The target is the mitochondrial Rieske subunit of cytochrome b-c1, with this sequence: MTFMWTGKPLFVRHRTEKEITAEQNIALSELRDPQHDKDRVTNPTWVIIIGVCTHLGCVPIANAGDYGGYYCPCHGSHYDASGRMRKGPAPLNLEVPYYEFPDEDTVIVG

The binder is a 113-residue nanobody, which starts out as: EVQLVESGGGVVQPGGSLRLSCVASRIPFSRISFAWYRQTPGNQRDWLATIYSTGSTDYADSVKGRFTVSRDNAKNTVYLQMNSLRPEDTALYYCRDSFRSYWGQGTLVTVSS

Folding the sequences together gives this model.
């Protein structure tokens, strides 16, 4: 799902157990910006990220690229299903905004 | 801007305990998750534990049962209680704001007989 938040795309992704397990099993040594998946989410089922490529700020395409996550078409950056940088010129993972779940059906971002 | 300061490292014998502290400033502390990582020479940083804004915790298998992460929102401080320390736990320990890329300078823990 894609929303607009503070003039930027906000990606909200529901993950299957298979996707969660795959992302949690990625070794930090494989990551340019080494951050564990559990350290990017408060509930593994939900990924909340800013849809602004960390290279030059293009909007990545959801459900695209070689790592089951996001693909930035401007210069070929690939992000995984945790929004972590896997391939291409971008230097950092997609940003996770500050957010909280006050209940199971509500998220407050910012 | 955001500043994270680790402390509490030192030299301890195997089987001993240490409590690390991470004091955060200029950050909405009570709404933020924090994590502990460690790094040995020549290796990448390893994730150890995360404490969520709710107080819930998650641990790497290598430290589960021996390390406990906690937080004190009144003091803007995250703690790592390390028990049953082993020589393999020798490392530079870092805290991190889980949602942004802010790292502390680290605090050194040495476990030697």

The site spans two stretches of the target, a run of loop and helix from L28 to T42 and a loop from L92 to E100, along with G110 at the end of the chain. At the start, the binder's framework and CDR2 meet the first stretch, CDR1 rests against target Y98, and CDR3 reaches both. Residues are numbered sequentially along each chain, without an antibody numbering scheme.

All structures and binding effects here are computed estimates, and none has been tested by experiment. Each variant is made from the running best and compared with it, and every replacement is in the binder.

What happens when D58G, R96K and S98I are made together?

Prediction: The variant scores far below the starting design, and the model cannot place it reliably. Originally, CDR2's D58 forms a salt bridge with target K38, while in CDR3, R96 rests against target Q35 and S98 hydrogen-bonds to target Q35 and D39. Glycine has no charge and isoleucine no hydroxyl, so lost polar contacts are a plausible cause, though no single replacement can be blamed.

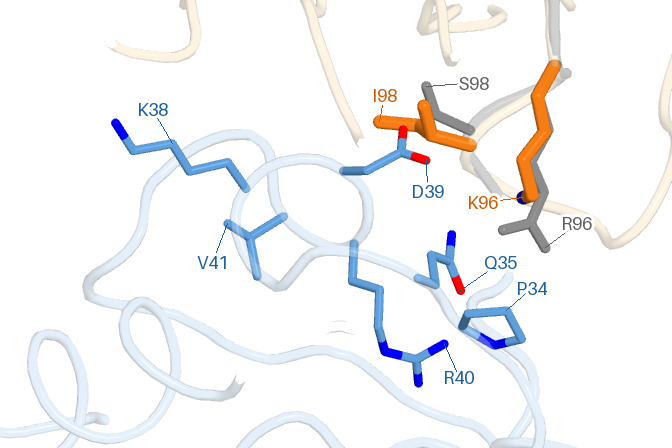
S98I and R96K near target Q35 and D39, overlaid on the earlier pose, with old side chains in gray, new ones in orange and target residues in blue. In every panel, a dashed line is a polar contact in that particular model; only those that persist from model to model count as bonds in the text.

What does T50S do in CDR2?

Prediction: Predicted affinity increases, and this becomes the running best. Threonine only grazes target K38 and D39, whereas serine hydrogen-bonds to D39. Dropping the methyl group probably lets the hydroxyl approach the carboxylate. Elsewhere, binder R31 trades a hydrogen bond to target G110 for a salt bridge with target E100, and binder Y37 loses contacts with target L28 and H36.

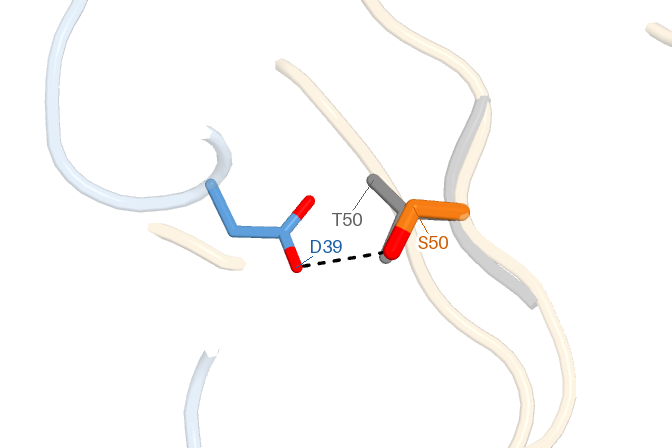
T50S beside target D39, with the old binder overlaid on the new pose.

How does CDR3 take S98N and S101M?

Prediction: By the model, the variant is far less likely to bind, and its position on the target is uncertain. Binder S98 lies against target D39 and bonds through its backbone to target Q35, which S101 only brushes. Both new side chains are larger, so crowding is a possibility.

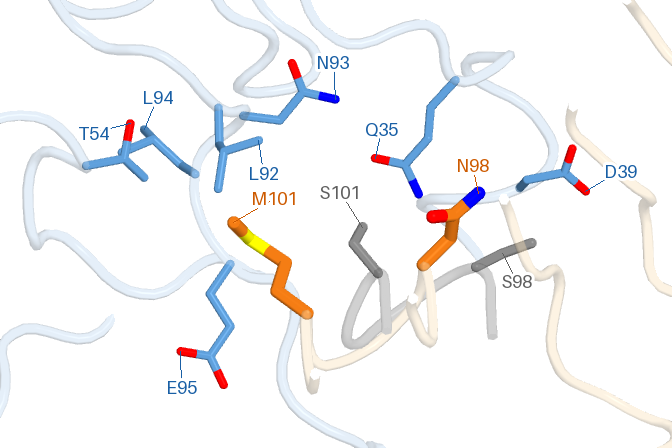
S98N and S101M near target Q35, D39 and L92.

What about S33I, in CDR1?

Prediction: Predicted affinity decreases sharply, with no dependable pose. The serine makes only faint contact with target K38 and D39, so there is little to lose, and the contacts do not explain the result.

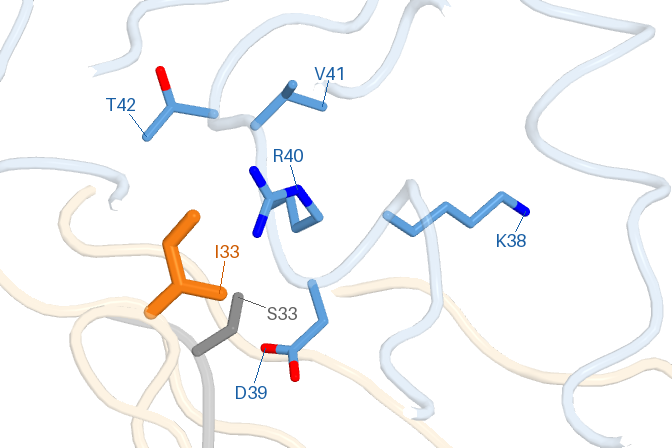
S33I near target K38 and D39.

What follows from R100G, in CDR3?

Prediction: The variant scores about level with the running best, which stays in place. The arginine lies against target E95 and Y98 and forms a salt bridge with E95, while glycine only skims target V96 and Y98. The bridge seems to be worth little overall, as is often true of charge pairs on a protein's surface.

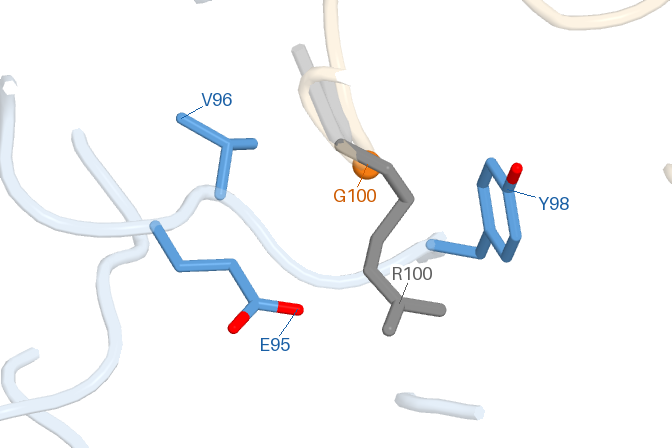
R100G beside target E95, V96 and Y98.

And if S33I and R100G are combined?

Prediction: The pair scores above the running best, and both are carried forward. Binder I33 now settles against target D39, and binder Y52 gains a hydrogen bond to the same aspartate. The E95 salt bridge goes, as do binder R96's contacts with target P34 and Q35. Neither replacement helps alone, so their effects are not additive. Perhaps a more flexible CDR3 lets the interface accommodate the isoleucine.

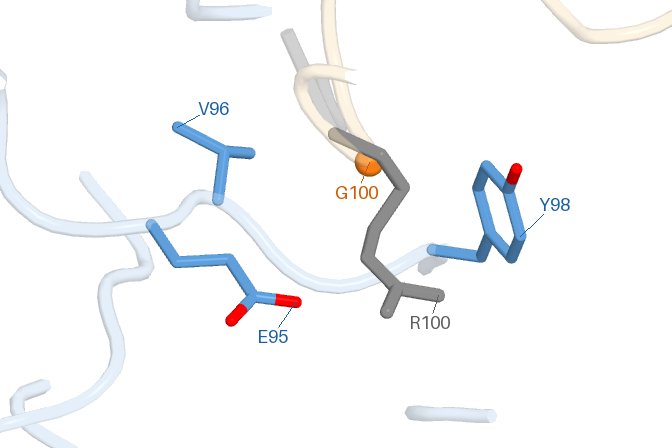
R100G, here in the double variant, beside target E95, V96 and Y98.

How do three leucines, I32L, Y52L and Y102L, fare?

Prediction: The variant falls far below the running best and finds no convincing placement. Binder I32 contacts target Y98, which binder Y102 merely grazes. Binder Y52 lies against target K38 and D39 and hydrogen-bonds to D39. Leucine cannot supply that bond, which makes Y52L a suspect, though it is not tested alone.

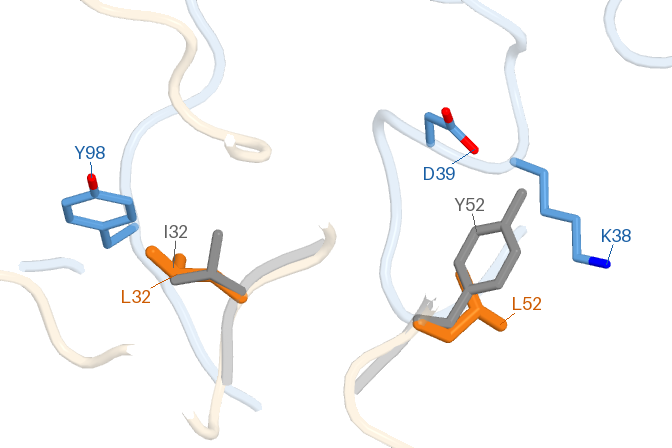
Y52L and I32L near target K38, D39 and Y98, overlaid on the earlier pose.

What comes of I27V in CDR1 with S53L in CDR2?

Prediction: The model finds this variant more likely to bind, and it takes over as the running best. The shorter valine eases away from target Y98. Leucine reaches target T42, where serine had no lasting contact with the target, and binder R96 recovers its hold on target P34 and Q35. Added nonpolar contact at T42 may be the benefit, but the two replacements cannot be separated.

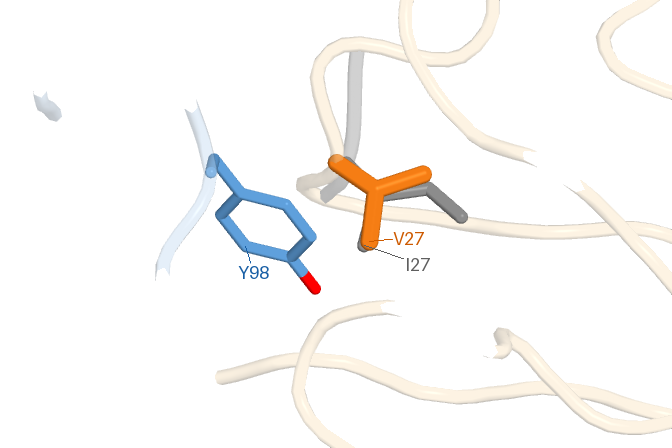
I27V beside target Y98.

What is the effect of I33S, L53R and F99R?

Prediction: Predicted affinity decreases by a wide margin. Binder positions 33 and 53 all but let go of target D39 and T42, and binder Y52 loses its bond to D39. In CDR3, F99 had nestled among target R40, V41, T42, V96, Y98 and Y99. Arginine hydrogen-bonds to T42 and the Y99 backbone but gives up R40 and V41. New polar bonds apparently do not make up for the lost close fit.

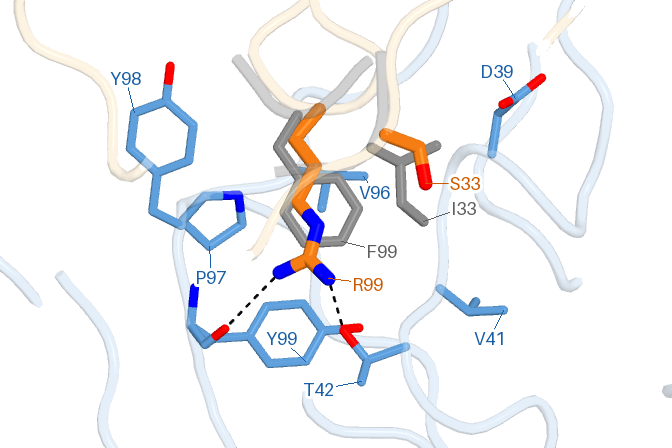
F99R and I33S near target D39, T42, V96 and Y98.

How does CDR2 respond to S50T and Y52F?

Prediction: The variant is much less likely to bind, by the model, which settles on no trustworthy pose. Both original side chains hydrogen-bond to target D39. Phenylalanine lacks tyrosine's hydroxyl, and threonine made no such bond in the starting design. Two chemically modest changes may therefore strip the aspartate of both partners.

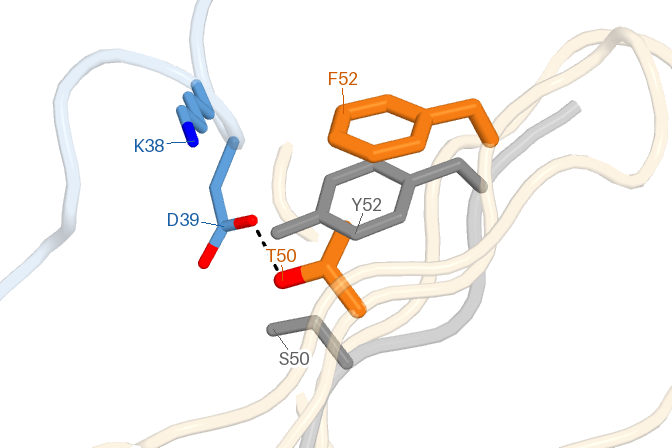
Y52F and S50T beside target K38 and D39.

What about Y52Q with F99Y?

Prediction: This variant scores well below the running best. Glutamine bonds to the backbone of target K38 but loses the tyrosine's contact with D39. The new tyrosine at binder position 99 keeps target V96, Y98 and Y99 but not R40, V41 or T42, perhaps because its hydroxyl does not fit there. Binder G100 also loses a backbone hydrogen bond with target V96.

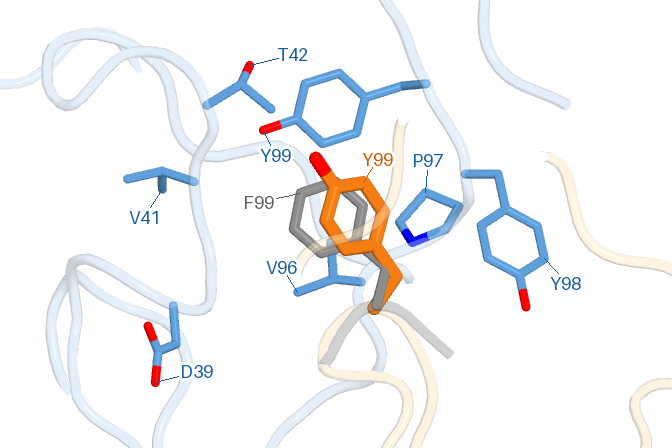
F99Y among target V41, T42, V96, Y98 and Y99.

What do I32T, T57A and S101N do together?

Prediction: Predicted affinity increases, and all three join the running best. Binder T32 keeps isoleucine's contact with target Y98, position 57 stays clear of the target, and N101 just brushes target L92. These contacts explain little. Binder V2 and V27 now also lean on target Y98, so the gain may come from a subtle repositioning.

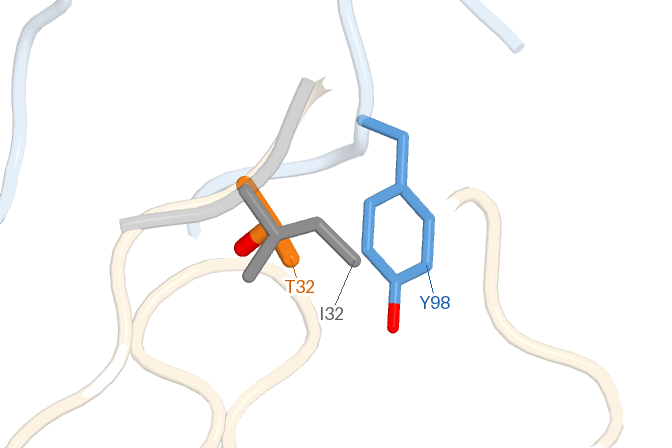
I32T beside target Y98.

How does CDR3 handle S98A, F99R and G100F?

Prediction: The variant scores far below the running best. Alanine preserves serine's contacts with target Q35 and D39. Arginine, however, keeps only target V96 and Y99 from the broad patch that F99 covered. The phenylalanine at binder position 100 meets target E95 but loses glycine's backbone bond with V96. Binder T32 and L53 also part from target Y98 and T42.

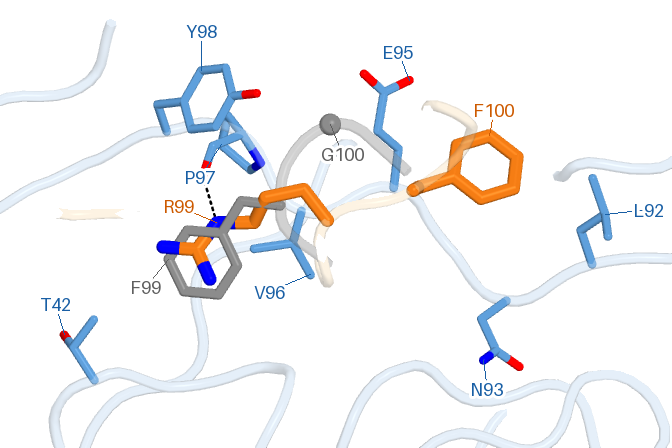
F99R and G100F near target T42, E95, V96 and Y98.

What if F99R and G100F are made with binder S98 left in place?

Prediction: Predicted affinity again decreases steeply, so the loss does not require S98A. Binder F100 spreads across target E95 through Y98, and R99 takes over the backbone bond with V96. Yet position 99 no longer reaches target R40, V41 or T42, and binder L53 again leaves T42. A ring at position 100 seems no substitute for one at 99.

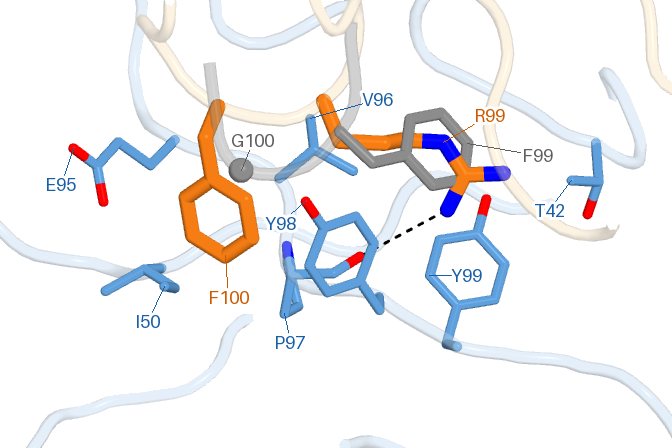
F99R and G100F beside target T42, E95, V96, P97 and Y98.

What results from Y52L, R96Y and S98T?

Prediction: By the model, binding is far less likely, and no reliable pose emerges. Binder R96 had formed a salt bridge with target D33, bonded to the P34 backbone and lain against Q35. Tyrosine removes that charge, leucine removes Y52's bond to target D39, and threonine adds bulk beside D39. Any of these could contribute.

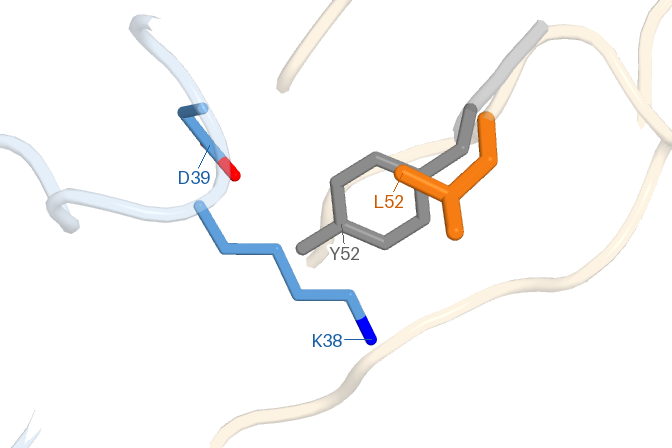
Y52L near target K38 and D39, overlaid on the earlier pose.

How do Y52I and D58M play out in CDR2?

Prediction: The variant scores a long way below the running best. Isoleucine makes no stable contact where tyrosine held target K38 and D39. Methionine touches K38 but cannot reproduce aspartate's salt bridge, and binder W47 loses target H36. Purely nonpolar side chains appear poorly matched to this charged pair.

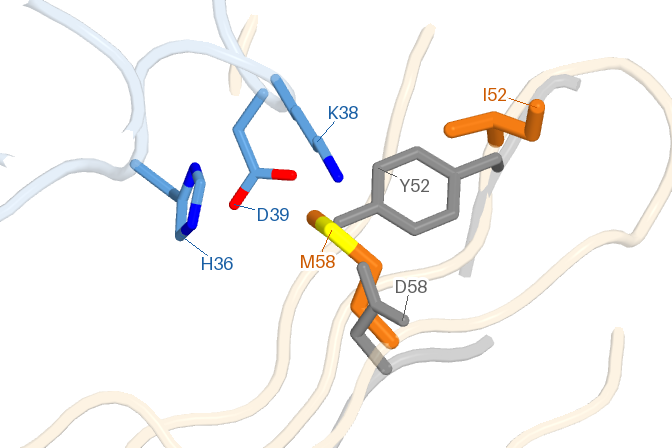
D58M and Y52I near target H36, K38 and D39.

What do P28M and N101P change?

Prediction: Predicted affinity decreases, and the running best stands. In CDR1, proline sits against target Y98, while methionine hardly reaches it. In CDR3, the new proline loses asparagine's faint contact with target L92, and binder R96 slips off target Q35. Removing one proline and adding another could also reshape either loop.

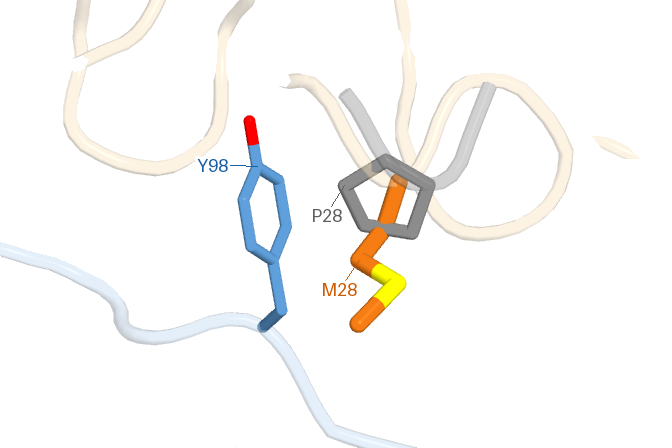
P28M beside target Y98.

What happens with F99Y and G100I?

Prediction: The model rates this variant much less likely to bind. As before, tyrosine at binder position 99 retains target V96, Y98 and Y99 but misses R40, V41 and T42. Isoleucine touches target E95 and Y98, the backbone bond with V96 shifts to position 99, and binder L53 loses target T42. The pattern suggests that CDR3 no longer joins the two halves of the site as well.

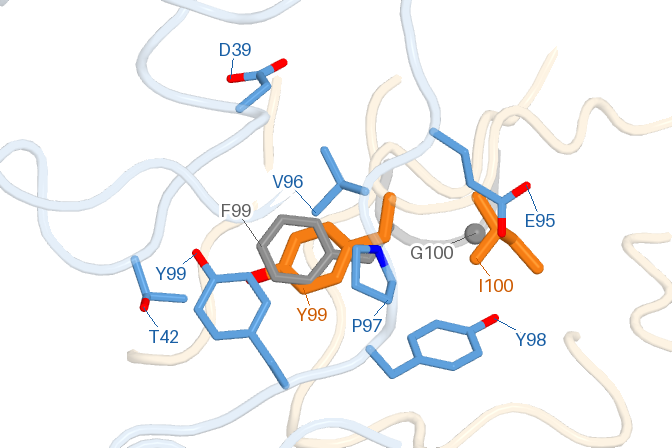
F99Y and G100I near target T42, E95, V96 and Y98.

The best design overall carries I27V, I32T, S33I, T50S, S53L, T57A, R100G and S101N. It scores far above the start, and its predicted interface is a confident one.

Its sequence is: EVQLVESGGGVVQPGGSLRLSCVASRVPFSRTIFAWYRQTPGNQRDWLASIYLTGSADYADSVKGRFTVSRDNAKNTVYLQMNSLRPEDTALYYCRDSFGNYWGQGTLVTVSS

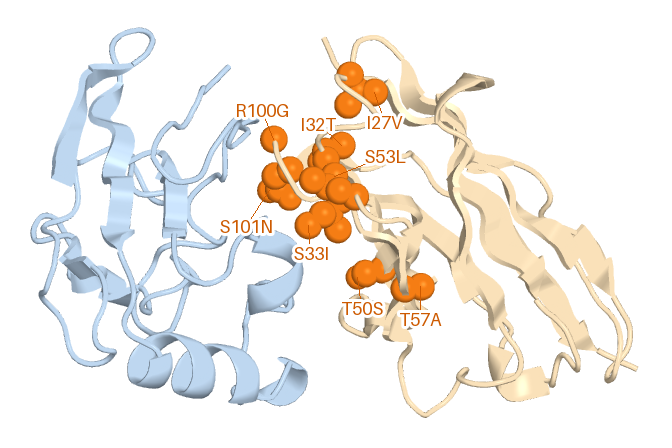
The final complex, with the target in pale blue, the binder in pale orange and side chains that differ from the start as orange spheres.

For this target, the predictions favor hydroxyl donors around D39, supplied by binder S50 and Y52, with small S98 alongside. They favor complementary charges as well: binder D58 for target K38, R96 for target D33 and R31 for target E100. Nonpolar contact comes from binder F99, which spans target R40 to T42 and V96 to Y99, and from L53 at target T42. Binder V2, V27, P28 and T32 gather around target Y98. Binder I33 fits against target D39, but it is favored only in variants that also have glycine at position 100.

The predictions argue against replacing binder Y52, enlarging S98, removing the charges at 58 and 96, putting arginine or tyrosine at 99, or placing a bulky hydrophobic residue at 100. Each of those changes comes bundled with others, so these cautions rest on patterns across variants and their modelled contacts.